Side-chain swaps in a nanobody against a RelE/ParE family toxin

The starting design was a 124-residue nanobody (VHH) modelled against a type II toxin-antitoxin system RelE/ParE family toxin from Rhodobacterales, resting mainly on its CDR3 loop. None of these binders was made or assayed; all structures and binding effects are computed. Numbering runs sequentially along each chain rather than by an antibody scheme.

Target sequence: MKLHLKPRARADLLAIRAWGEDTWGPQRSREFLEGLIEAIERLLEFPHLGRARPAFFPGLRSIRYRGYVIFYIPEADRIEVIAVLHERRNQAALDFASRVEES

Starting design: QVQLQESGGGLVQAGGSLRLSCTVSGRTSSLYAMGWFRQAAGKGREFVAAMRGYDDKTYHTDSVKGRFTISKDSAKNTMYLQMNSLKPEDTAVYYCAHDEFGVDVYDPDGYDNWGQGTQVTVSS

In CDR3, F101 packed on target helix residues R10, L13, L14 and I37, and V103 on target strand residues L3 and L5. Salt bridges joined D99 and D112 to target R10, E100 to target R17, and D107 and D109 to target K2. In CDR2, R52 paired with target E41, Y54 packed on target E34, and D55 lay near the like-charged target E38. L31 in CDR1 packed on target L33 and E34. Each mutant was made from, and compared with, the best design so far, called the parent sequence.

A33G/D107S performed about like the parent sequence in silico and was not kept. Position 33 made no steady contact either way. Serine at 107 gave up the packing and salt bridge with target K2, while E100 gained packing on target R17. That salt bridge appeared dispensable here.

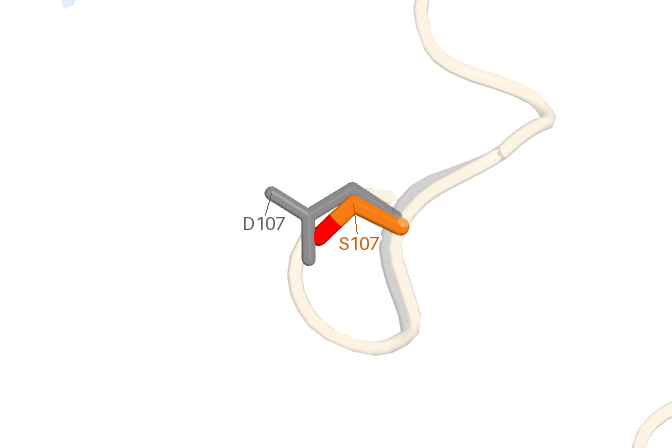
D107S, with the old binder laid onto the new pose, the old side chain gray and the new one orange; target residues, blue in these close-ups, are too distant to be drawn. In every panel, a dashed line is a polar contact in that particular model; a bond that most other predictions lack is treated as absent in the text.

With R52H/D55N, predicted affinity was essentially unchanged, and the parent sequence stayed. Histidine only grazed target E41, where arginine had formed a salt bridge, while asparagine removed the like charge near target E38. D104 also gained a hydrogen bond to the backbone of target L3. Losses and gains may have cancelled.

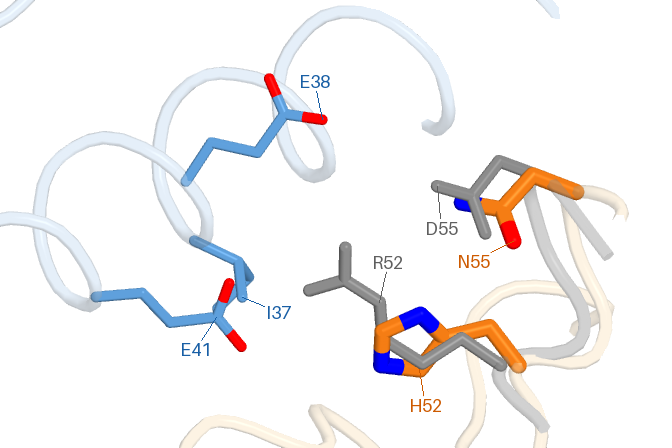
R52H and D55N with target I37, E38 and E41.

Y54R/F101L outperformed the parent sequence in silico and replaced it. Arginine traded packing on target E34 for salt bridges with target E38 and E41, a plausible match for that acidic helix face. Leucine kept the contacts with target R10, L13 and L14 but not I37, and Y106 began packing on target K2. Neither swap could be credited alone.

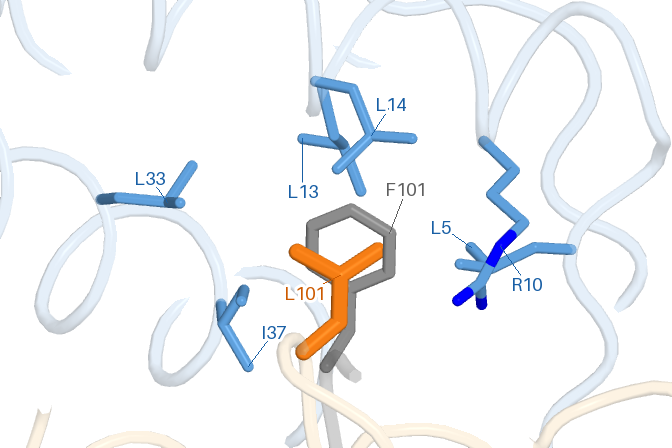
F101L with target L5, R10, L13, L14, L33 and I37.

L101P lowered predicted affinity and was discarded. Proline packed only on target I37, abandoning target R10, L13 and L14. Its short ring probably could not fill the space that leucine had occupied, and it may also have constrained the loop.

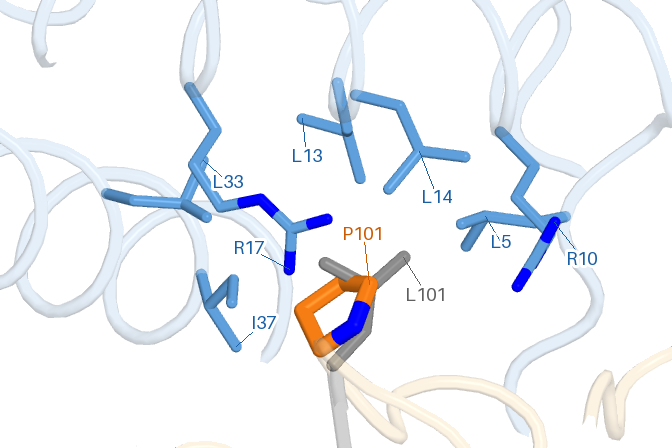
L101P with target L5, R10, L13, L14, R17, L33 and I37.

R52N/G102R underperformed by a wide margin in silico and was rejected. No reliable binding pose emerged. In the parent sequence, R52 had paired with target E41 and G102 had brushed the same residue. Since histidine at 52 had been tolerated alongside D55N, crowding by arginine at 102 was a plausible but unisolated cause.

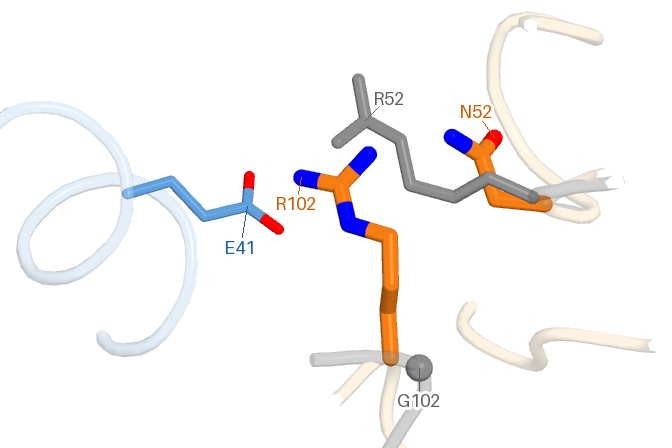
G102R and R52N, laid onto the earlier design's pose, with target E41.

S29Q left predicted affinity about level and was not adopted. The binder's serine had only skimmed target R30, whereas the longer glutamine hydrogen-bonded to target E21, and L31 gained packing on target R30. These additions brought no clear benefit, perhaps because exposed polar groups are already well satisfied by water.

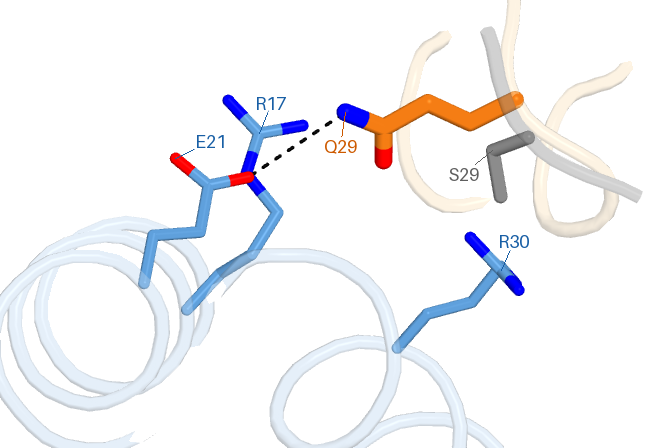
S29Q with target R17, E21 and R30.

For E100L/D104W, predicted affinity fell, and the parent sequence was retained. The mutant could not be placed on the target with confidence. It removed the salt bridge to target R17 and put a bulky ring where aspartate had lightly touched target L3, H4 and L5; either could have been responsible.

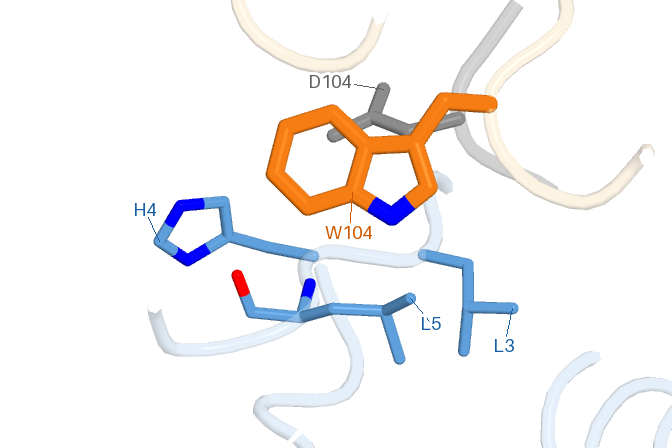
D104W with target L3, H4 and L5.

S29L/R52Y underperformed in silico and was set aside. Leucine, like serine, hardly met target R30, and tyrosine made no steady contact in place of the salt bridge to target E41. Packing on target L33 passed from L31 to L101. Losing the charge pair may have mattered more here, with the repulsive D55 still present.

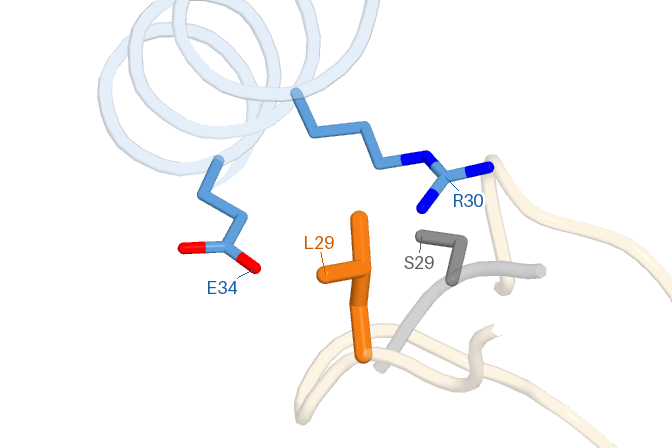
S29L with target R30 and E34.

Predicted affinity dropped with A33S/V103W, which was not kept. Its pose was uncertain. A33 had made no steady contact, but V103 had nestled against target L3, L5 and I37, so tryptophan may have been too large for that nonpolar site between strand and helix.

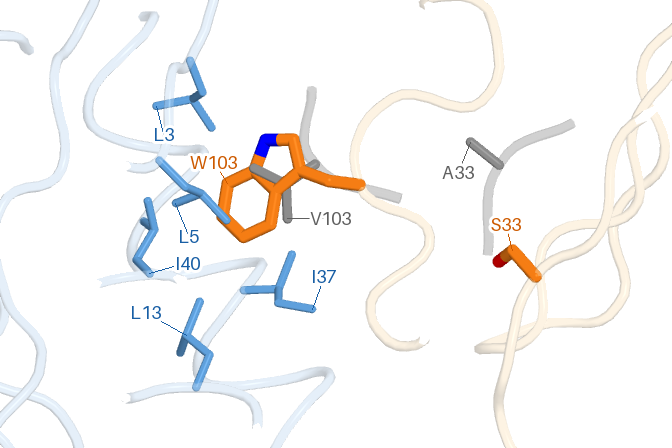
V103W and A33S with target L3, L5, L13, I37 and I40.

S29W/D104N roughly matched the parent sequence in silico and did not displace it. Tryptophan found no steady partner, asparagine turned a glancing contact into a hydrogen bond with the backbone of target L3, and L31 lost packing on target I37. The strand edge evidently accommodated a small neutral residue.

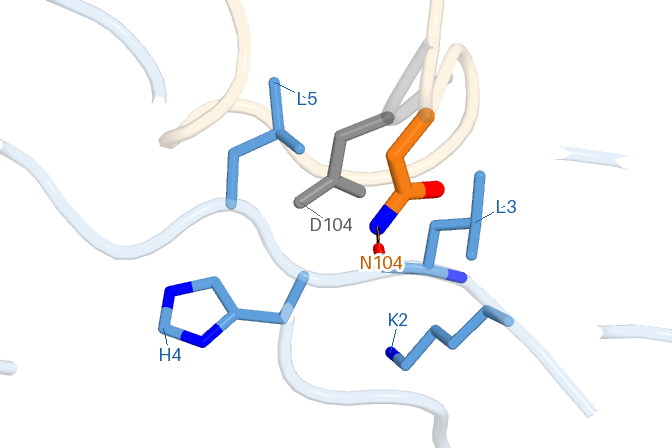
D104N with target K2, L3, H4 and L5.

Predicted affinity rose with D99N/E100L, which became the parent sequence. Asparagine held target R10 through a hydrogen bond instead of a salt bridge, and leucine exchanged the salt bridge to target R17 for packing on target L14. L31 lost contact with target I37. Covering the nonpolar L14 may have outweighed the lost charge pairs. Because E100L was acceptable here, D104W became the likelier cause of the earlier decline.

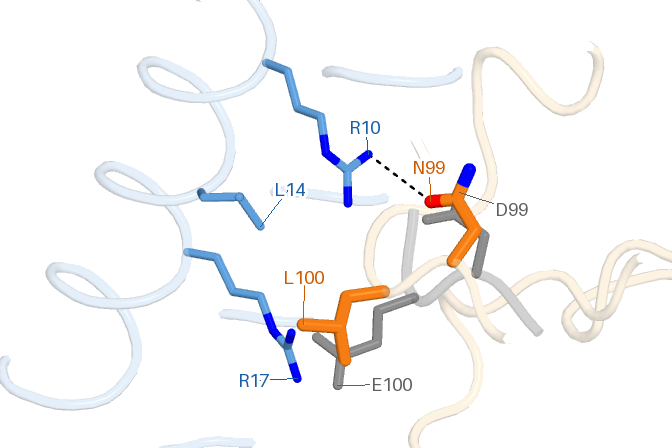
E100L and D99N with target R10, L14 and R17.

L31P outperformed the parent sequence in silico and was carried forward. Leucine had by then only brushed target R30, and proline only brushed target R17, but the neighbouring residues engaged. Binder S29 hydrogen-bonded to target E21, the S30 backbone bonded to target R17, and Y32 packed on target L33. Proline probably acted by reshaping CDR1, despite lost packing of D104 on target H4 and Y106 on target K2.

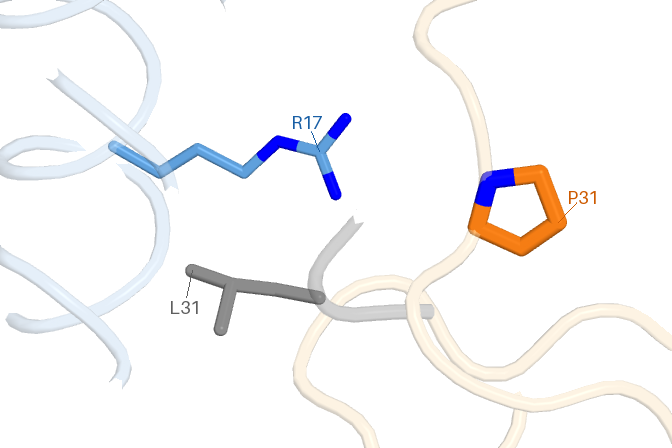
L31P, with the old binder laid onto the new pose, beside target R17.

A33G/R54Q raised predicted affinity and became the parent sequence. Glycine, like alanine, made no steady contact. Position 54 gave up packing on target E34 and a salt bridge with target E41 to pack on target R30 and E31. The G53 backbone bonded to target R30, and Y32 replaced binder S29 as the partner of target E21. A neutral amide may sit more easily than arginine beside the positive R30, though the glycine could also have contributed.

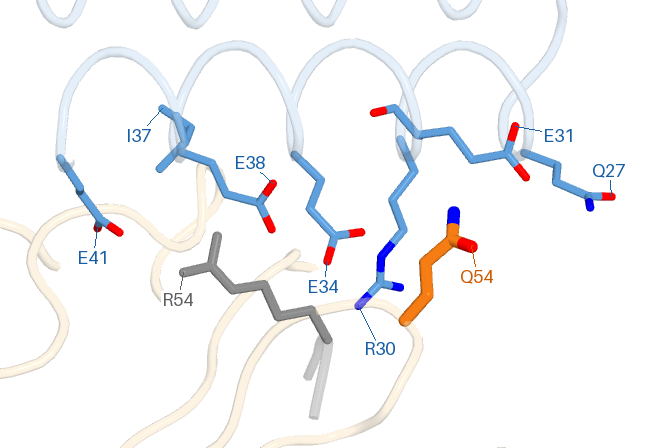
R54Q with target Q27, R30, E31, E34, I37, E38 and E41.

D104T/V105L outperformed the parent sequence in silico, and both swaps were kept. Threonine packed on target L3 as aspartate had, and position 105 remained without steady contact. Y106, however, regained packing on target K2 and hydrogen-bonded to the backbone of target L3. Better seating along the strand may have outweighed the loss of the bonds from Y32 to target E21 and G53 to target R30, and of V103 packing on target L5.

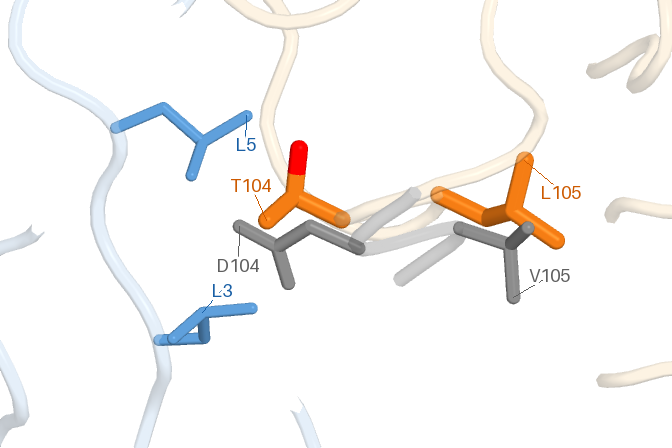
D104T and V105L with target L3 and L5.

Predicted affinity fell sharply with V103Q/D112Q, and the mutant was dropped. It yielded no dependable pose. One swap put a polar amide where valine had packed on target I37, and the other removed the charge that paired with target R10. Both were plausible liabilities, but their shares were unknown.

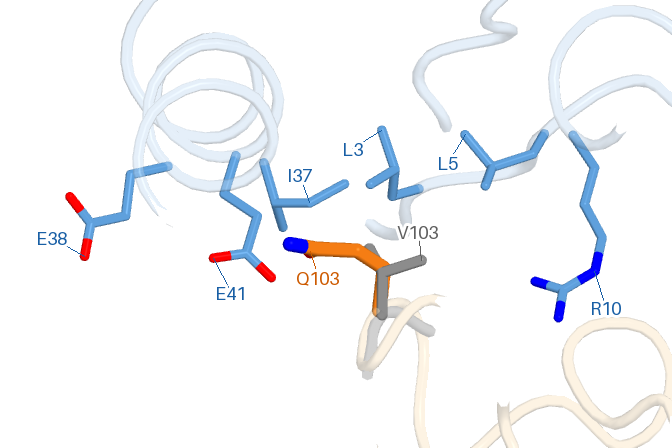
V103Q, laid onto the earlier design's pose, with target L3, L5, R10, I37, E38 and E41.

Y32L/L100V underperformed severely in silico and was not retained. Leucine at 32 kept packing on target R30 and L33 but exchanged target R17 for E34. Valine preserved the packing on target L14 and the backbone bond to target R17, and also packed on R17. These modest shifts did not explain so large a decline, though both smaller side chains may have fitted less snugly.

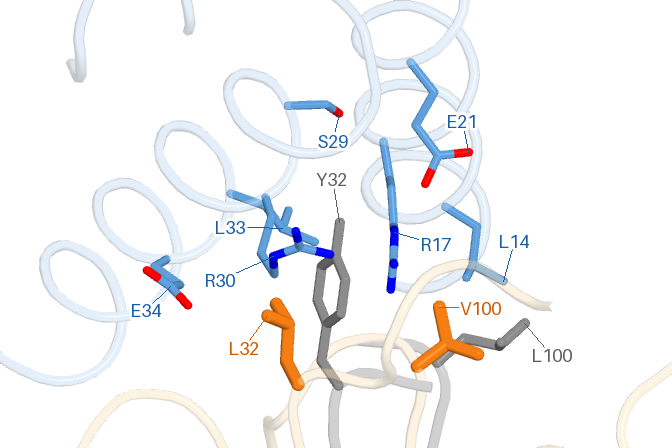
Y32L and L100V with target L14, R17, E21, S29, R30, L33 and E34.

L101A/Y106L caused a large fall in predicted affinity and was rejected. Alanine reached target L14 but no longer R10 or L13, and leucine at 106 lost both target K2 and the backbone bond to target L3. L100 also slipped off target L14. New contacts from Y32, N99 and V103 to target E21, R10 and L5, respectively, apparently could not make up for weakening the helix and strand anchors together.

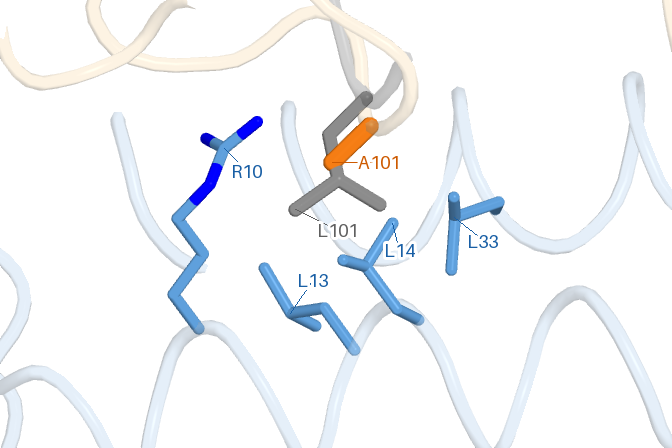
L101A with target R10, L13, L14 and L33.

P31H/D109E underperformed heavily in silico, leaving the parent sequence in place. Histidine lost proline's light touch on target R17 and R30, glutamate grazed target R10 much as aspartate had, and Q54 lost packing on target R30. The direct contacts offered little explanation for a fall of this size.

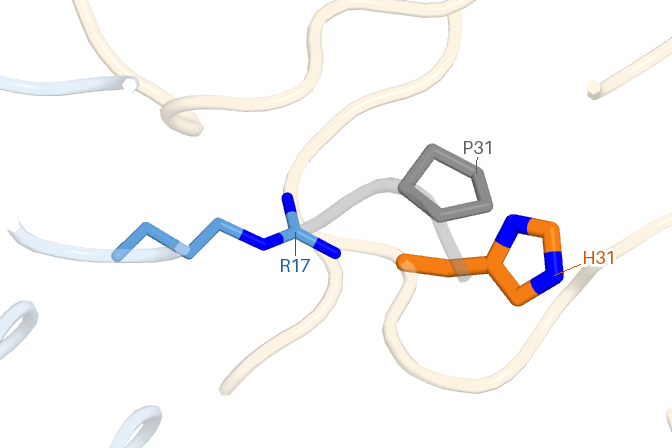
P31H with target R17.

D109E alone made no appreciable difference to predicted affinity and was not adopted. Glutamate lightly touched target H4 and S103 as well as R10, and Q54 again lost packing on target R30. This pointed to P31H as the main cause of the preceding fall, consistent with proline shaping CDR1.

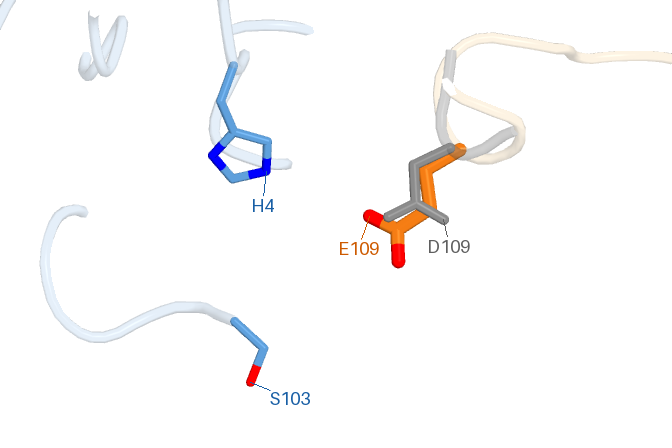
D109E with target H4 and S103.

The best design overall was the parent sequence established by D104T/V105L. It differed from the start by L31P/A33G/Y54Q/D99N/E100L/F101L/D104T/V105L, far outperformed it in silico, and had a confidently predicted interface.

Final design: QVQLQESGGGLVQAGGSLRLSCTVSGRTSSPYGMGWFRQAAGKGREFVAAMRGQDDKTYHTDSVKGRFTISKDSAKNTMYLQMNSLKPEDTAVYYCAHNLLGVTLYDPDGYDNWGQGTQVTVSS

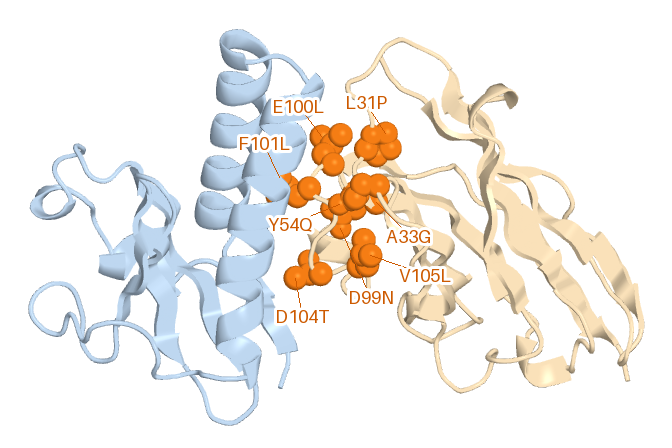
The whole final complex, with the target pale blue, the binder pale orange and side chains that differ from the start as orange spheres.

Against this target, the predictions favored a nonpolar CDR3 core: leucine at 100 on target L14, leucine at 101 on target R10, L13 and L14, and a compact valine at 103 on target I37. Along the strand they favored a small residue such as threonine at 104 on target L3, with Y106 packing on target K2 and bonding to the L3 backbone. In CDR1, proline at 31 accompanied a loop in which the S30 backbone bonded to target R17 and the Y32 ring covered target R17, R30 and L33. Neutral Q54 met target R30, while salt bridges persisted from R52 to target E41 and from D112 to target R10.

The predictions disfavored proline at 101 and histidine at 31. With less certainty, because the swaps came in pairs, they also disfavored bulky residues at 102 to 104, a polar residue at 103, loss of the charge at 112, and smaller side chains at 32, 100 or 106, or one smaller than leucine at 101. Extra contacts from 29 or 109 offered little, and overall the predictions rewarded close packing and loop shape more than added charge pairs.